# Minibinder variants against a LexA-binding hydrolase

A tyrosine stands out on the largely nonpolar helical face of this target, offering a binder both a ring to pack against and a hydroxyl for hydrogen bonding. The target is a LexA-binding, inner membrane-associated hydrolase from Actinomycetes, and the binder is a helical miniprotein of 77 residues. All structures and binding outcomes here are computed, not measured.

Target sequence: MLADPTSAHAATFAAVFVALYAAHQVADHWIQTQHQADCKGQPGWAGRLACAAHVATYTGTAVLALVFLIAGTGLRLDPWGVAVGLGISAVTHYIADRRTPLRWIAERTGSAAFYRLGTPRPGRDDNPSLGTGAYALDQSWHVGWLFIAALFCAV

Starting design: SREEDEALVLYYLVLLDMAQDSTAIDTGIIKNARNDDDLSDDDRASIISRAHRTLRFNRAAIAVSRRMIAHYLRRLQ

Structure prediction before any mutation:
């Protein structure tokens, strides 16, 4: 095997995954507006546009992170792999942030009670910070698709 | 190469962070399931059992990630 290309591919994937993870954290916590966060899951065109705006800034942040990675390390990424990976990431991020699709999936897979766990209830002193089923499913969906996106970006 | 080992250190640092966050989520899920009087007994038990399985996985992932970080840091010396 020439120059151990499996190790080079694994390191390229690792670097891309780290960059995309960093972009995800920045986009969700520093760039996303309170209006986008509040509106993106709501029905109607206001929700769709807020979600699309967030996904656009998320994708832009990811592109910027990959540009810095390439410029700083000299890594070569296949442009078509990057386009496909970022497209997958954008679509799956939109799906999750609309919230209805993940709720629907949870209900169809027998996880409805899990999805609703920790949802504030009227007249109850609920404090569900990180311990909600919706948050667990949302985060696992984002991380899983980020892994897939990084695989395509690093082909 | 040195650059590859550096990337893997960062990668396992991210995996460590993710596993630690998942542990916090699972702990919160168990607390909320125990305190949710609207859950059926069967749903409560199922949710808690799944959370414990996920906790075991994440604890193992933390241990592996720490070992891999130490391994690649030693290679970089």
């Amino acid at each position: 095997m020439l120059a151990d290309p499996t190790s080079a591919h694994a390191a390229t994937f690792a670097a891309v995954f780290v960059a995309l993870y960093a972009a995800h954290q920045v986009a969700d916590h520093w760039i996303q507006t309170q209006h986008q966060a509040d509106c993106k899951g709501q029905p109607g065109w206001a929700g769709r546009l807020a979600c699309a705006a967030h996904v656009a800034t998320y994708t832009g942040t990811a592109v910027l992170a990959l540009v810095f990675l390439i410029a700083g390390t000299g890594l070569r990424l296949d442009p078509w792999g990057v386009a496909v990976g970022l497209g997958i990431s954008a679509v799956t991020h939109y799906i999750a942030d609309r919230r209805t699709p993940l709720r629907w999936i949870a209900e169809r897979t027998g996880s409805a009670a899990f999805y609703r766990l920790g949802t504030p209830r009227p007249g109850r002193d609920d404090n569900p910070s990180l311990g909600t089923g919706a948050y667990a499913l949302d985060q696992s969906w984002h991380v899983g698709w980020l892994f897939i996106a990084a695989l395509f970006c690093a082909v | 190469s040195r650059e590859e080992d550096e990337a893997l250190v960062l990668y396992y640092l991210v995996l460590l962070d993710m596993a630690q966050d998942s542990t916090a989520i699972d702990t919160g899920i168990i607390k909320n399931a125990r305190n949710d009087d609207d859950l059926s007994d069967d749903d409560r038990a199922s949710i808690i059992s799944r959370a414990h399985r996920t906790l075991r996985f994440n604890r193992a992932a933390i241990a592996v990630s720490r070992r891999m970080i130490a391994h690649y840091l030693r290679r970089l010396q």

The binder's first helix runs from target Ala8, past that tyrosine, Tyr21, to the target loops bearing Leu117 and Gly131. An acidic binder loop then meets target Arg121 and Arg124, and the second helix lies against target Ala113 and Phe114. Each trial edits the parent, the best design so far, and is compared with it.

## Trial 1: I47W

Binder Ile47, in the second helix, rests on target Phe114. With tryptophan in its place, the design ranks lower and is set aside. The indole also reaches target Ala113 and Leu117, but binder Asp43 loses Ala113, so the extra bulk may disturb neighbouring packing.

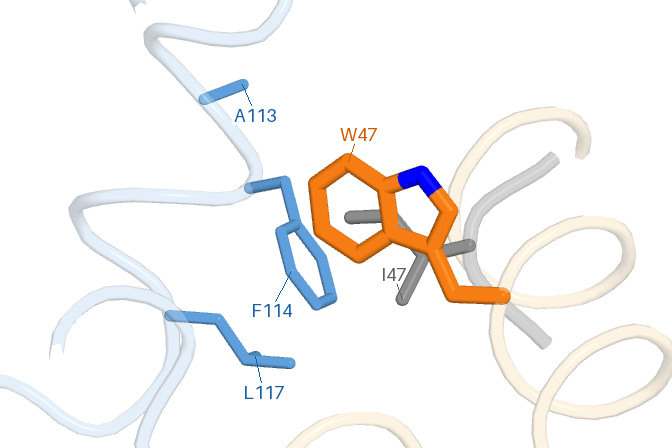
I47W beside target Ala113, Phe114 and Leu117, with the old side chain gray, the new one orange and target residues blue. In every panel, a dashed line is a polar contact in that particular model; only those that persist from model to model count as bonds in the text.

## Trial 2: V14Y, A24W, I29Y

These edits enlarge the binder's first helix where Val14 contacts target Phe17, Val18 and Tyr21, Ala24 grazes Leu130, and Ile29 meets Phe114, Leu117 and Gly131. The predicted loss is large, and the parent stays. No reliable complex emerges. Crowding is plausible, though no single edit can be blamed.

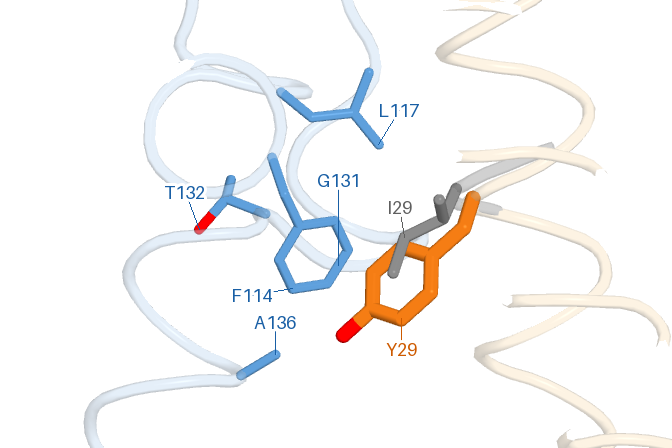
I29Y near target Phe114, Leu117 and Gly131.

## Trial 3: L8F

Phenylalanine replaces binder Leu8, which only brushes target Ala14 from early in the first helix. The variant comes out ahead in the prediction and becomes the parent. Phe8 lies across target Ala10, Ala11 and Ala14, whose small side chains probably leave a shallow surface suited to a flat ring.

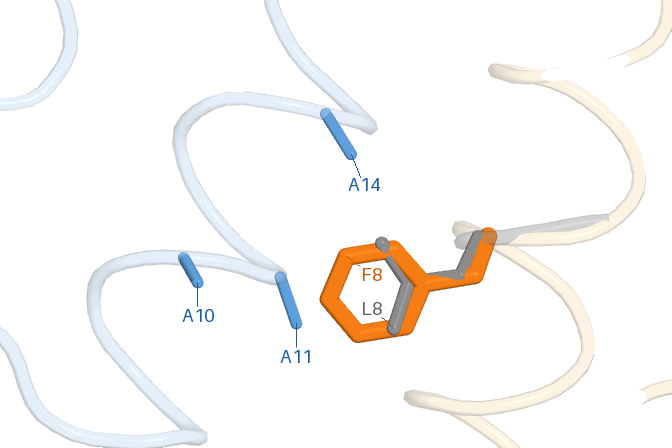
L8F with target Ala10, Ala11 and Ala14.

## Trial 4: G28V

Binder Gly28, late in the first helix and just within reach of target Gly131, becomes valine. The ranking hardly moves, so glycine stays. Valine does pack against Gly131, but small contact losses elsewhere on the helix may offset this.

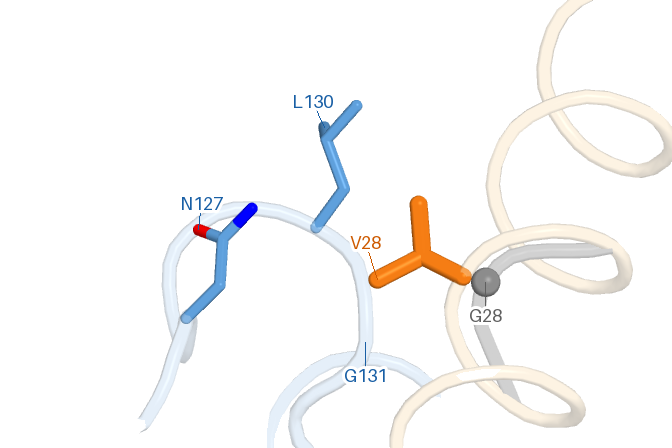
G28V near target Asn127, Leu130 and Gly131.

## Trial 5: F8V

Valine takes the place of binder Phe8, the ring covering target Ala10, Ala11 and Ala14. This design scores far below the parent and is dropped. Its placement on the target is uncertain. Since leucine also supports a complex here, valine may be too short, or its β-branching may strain this part of the helix.

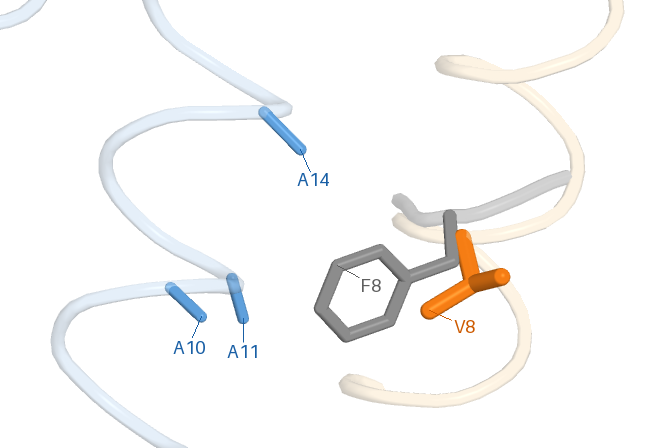
F8V facing target Ala10, Ala11 and Ala14.

## Trial 6: I47F

Binder Ile47, which in this parent touches target Ala113 and Phe114, changes to phenylalanine. Predicted binding is about the same, and isoleucine is retained. The ring keeps those partners, while binder Asp43 loses Ala113 just as it does with tryptophan. That suggests tryptophan's penalty owes more to its size than to the lost contact.

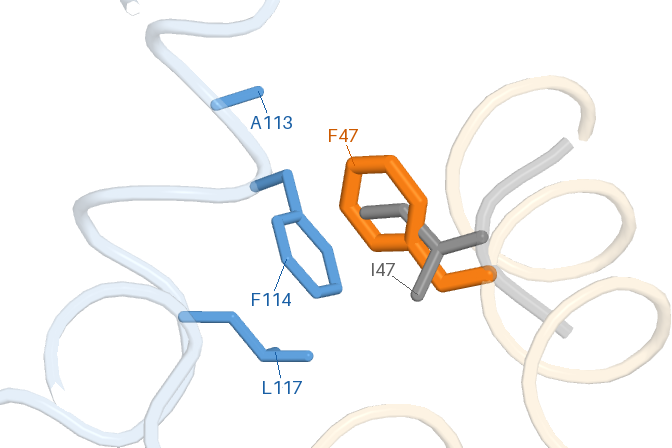
I47F beside target Ala113, Phe114 and Leu117.

## Trial 7: Y11F

This edit removes the hydroxyl from binder Tyr11, a first-helix residue set against target Phe13, Ala14 and Phe17. The variant ranks level with the parent and is not adopted. Phenylalanine holds the same partners, so the ring appears to do the work.

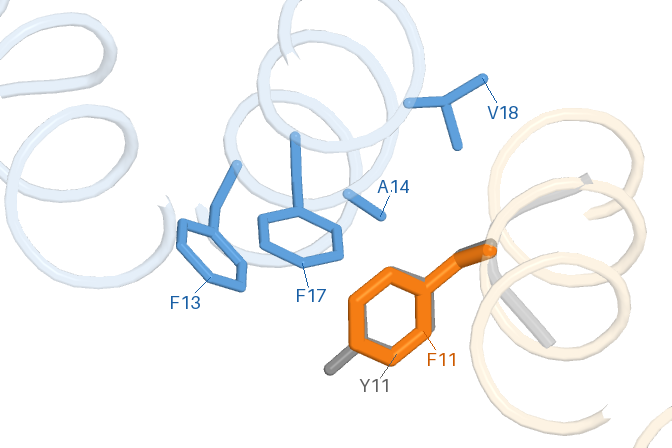
Y11F among target Phe13, Ala14, Phe17 and Val18.

## Trial 8: R50Q

In the binder's second helix, Arg50 leans on target Phe114 and is exchanged for glutamine. There is no clear predicted gain or loss, and arginine stays. Glutamine finds no lasting partner on the target, which implies that the arginine contact contributes little.

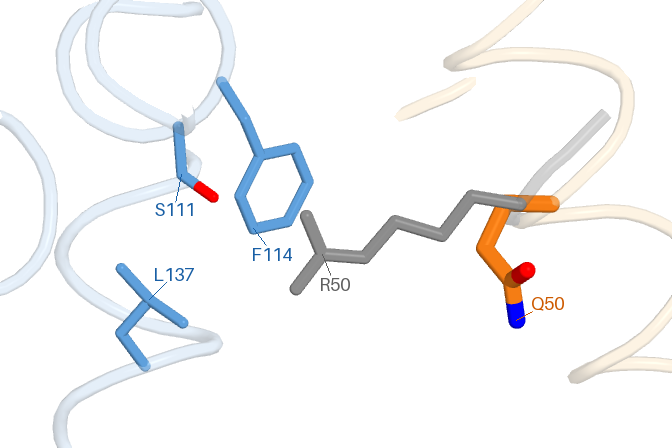
R50Q near target Ser111, Phe114 and Leu137.

## Trial 9: I29V

Valine shortens binder Ile29, which sits against target Phe114, Leu117 and Gly131. The two designs score about alike, leaving the parent unchanged. Valine reaches the same residues, so isoleucine's extra carbon seems dispensable.

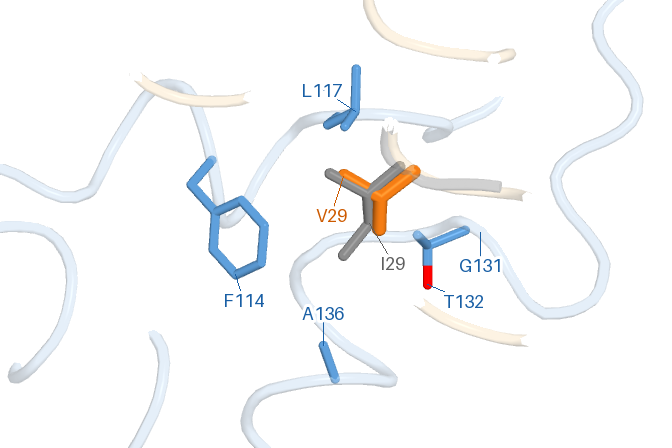
I29V with target Phe114, Leu117 and Gly131.

## Trial 10: F8I, G28N, I47W

The binder changes at Phe8 on the target's alanine patch, at Gly28 near Gly131, and at Ile47 on Ala113 and Phe114. The combination falls far behind in the prediction and is discarded. It gives no dependable pose to inspect. I47W is unfavourable alone in trial 1, and isoleucine at position 8 shares valine's branching, so both may contribute.

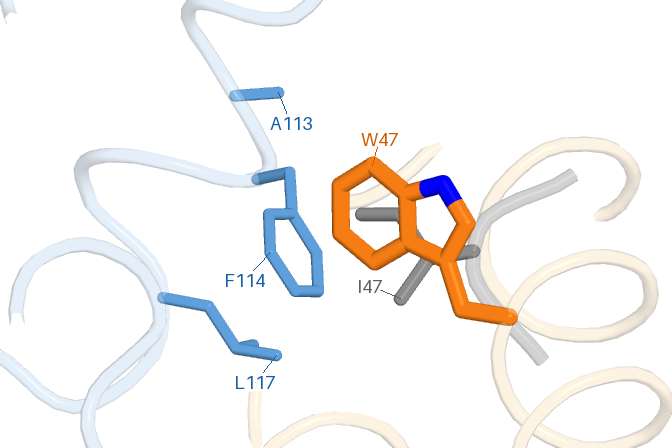
I47W, one of this trial's edits, beside target Ala113, Phe114 and Leu117.

## Trial 11: F8I, V14M, D17W

Alongside the edit at binder Phe8 on the alanine patch, methionine replaces Val14, which touches target Phe17 and Tyr21, and tryptophan replaces Asp17, which hydrogen-bonds to Tyr21. The variant is predicted to bind far worse, and the parent stands. No trustworthy complex is modelled. Losing the ring, losing the hydrogen bond and crowding Tyr21 are all possible causes.

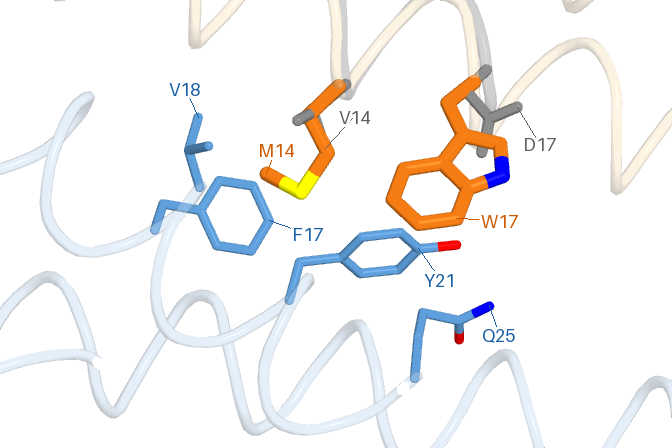
V14M and D17W around target Phe17, Val18, Tyr21 and Gln25.

## Trial 12: N32Y, D38Q, R50H

Binder Asn32 contacts target Leu117 and hydrogen-bonds to the Gly131 backbone, binder Asp38 forms a salt bridge with Arg121, and binder Arg50 rests on Phe114. Editing them together brings a predicted loss, so none is carried forward. Tyr32 packs against target Leu117, Gly118 and Gly131 and bonds to the Asn127 backbone instead, while Gln38 and His50 disengage. The lost interactions may outweigh the new ones, but the effects cannot be separated.

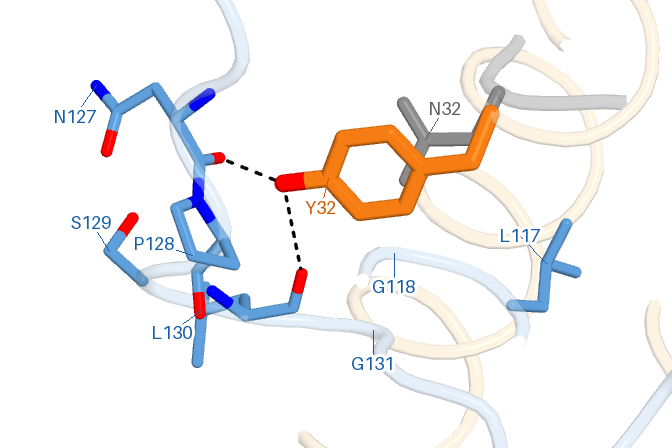
N32Y near target Leu117, Gly118 and the stretch from Asn127 to Gly131.

## Trial 13: M18I

Isoleucine replaces binder Met18, midway along the first helix against target Phe17, Tyr21 and Val143. The design ranks higher and is the new parent. Ile18 has the same partners, and binder Val14 regains a contact with target Val18, though that also happens in neutral trials. The contacts therefore leave the gain unexplained; a less flexible side chain may simply cost less to hold in place.

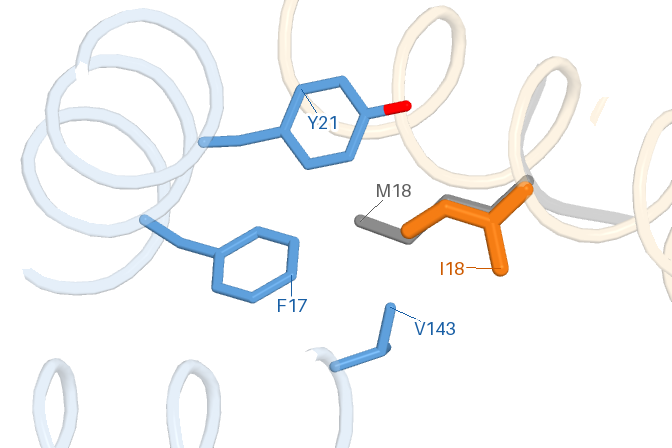
M18I against target Phe17, Tyr21 and Val143.

## Trial 14: G28A

A methyl group is added to binder Gly28, at the edge of target Gly131. The prediction is essentially unchanged, and the edit is left out. Alanine makes no persistent target contact. Together with G28V, this suggests that small nonpolar groups matter little here.

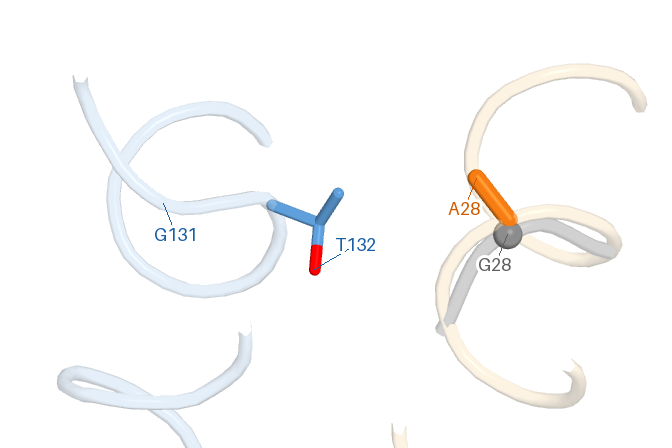
G28A near target Gly131 and Thr132.

## Trial 15: D37N

Asparagine neutralises binder Asp37, a loop residue salt-bridged to target Arg124. The variant scores on a par with the parent, which is kept. Asn37 lets go of the target, but the neighbouring aspartates probably supply enough negative charge.

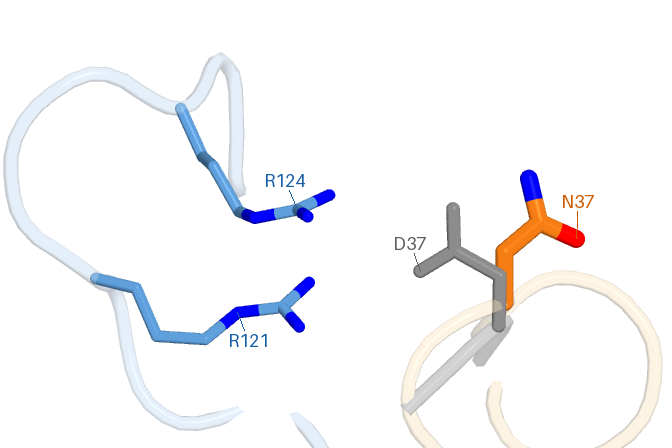
D37N with target Arg121 and Arg124.

## Trial 16: E3M, I30V, S49A

The edits fall on binder Glu3 and Ile30 in the first helix and Ser49 in the second, none of which consistently touches the target. Together they score above the parent and are all kept. Met3 reaches target Thr73, while Val30 and Ala49 stay off the interface. Elsewhere, binder Ala7 gains target Ala15, Ile25 gains Gln139, and Ile29 gains Thr132. The first helix may be seated more closely, but no one edit can take the credit.

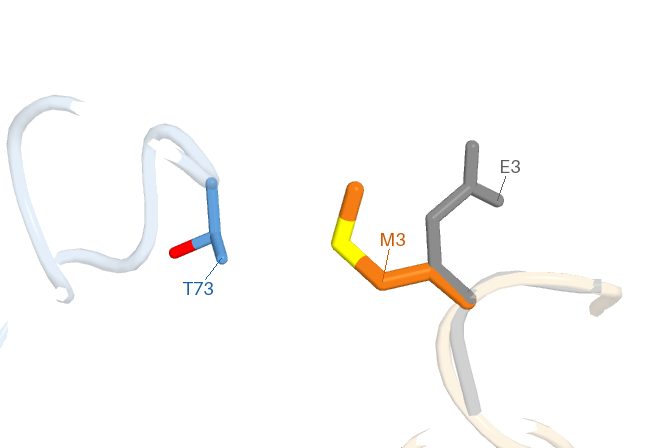
E3M beside target Thr73.

## The best design

The best design carries E3M, L8F, M18I, I30V and S49A. It ranks far above the start, and its interface is predicted with confidence.

Final sequence: SRMEDEAFVLYYLVLLDIAQDSTAIDTGIVKNARNDDDLSDDDRASIIARAHRTLRFNRAAIAVSRRMIAHYLRRLQ

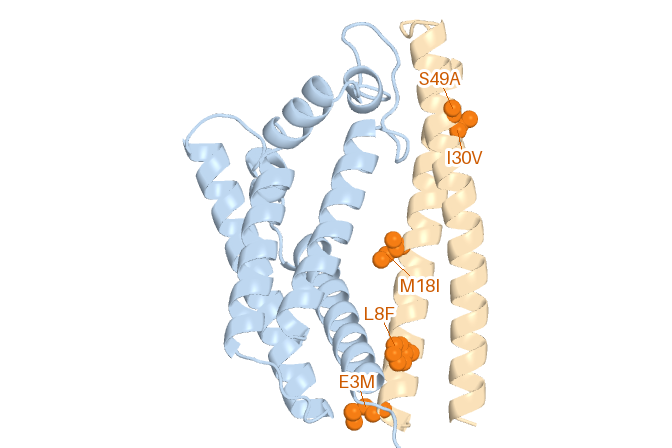
The final complex, with the target pale blue, the binder pale orange and side chains that differ from the start as orange spheres.

## What this target wants from a binder

The predictions favour a long helix with a nonpolar face. Binder position 8 does best with phenylalanine over target Ala10, Ala11 and Ala14, and position 11 accepts tyrosine or phenylalanine against Phe13 and Phe17. Around target Tyr21, the favoured arrangement has compact branched residues at binder positions 14 and 18 and a hydrogen-bonding aspartate at 17, although only position 18 is tested alone.

Further along the binder, isoleucine or valine suits position 29 against target Phe114 and Leu117, and isoleucine or phenylalanine suits position 47. The best design also keeps Asn32 bonded to the target backbone and an acidic loop facing target Arg121 and Arg124. Binder Asp37 or Arg50 can individually lose its charge at little predicted cost.

The predictions argue against valine at position 8, probably isoleucine there too, and tryptophan at 47. On the weaker evidence of combined edits, they also discourage adding several bulky residues along the first helix or altering several polar contacts at once.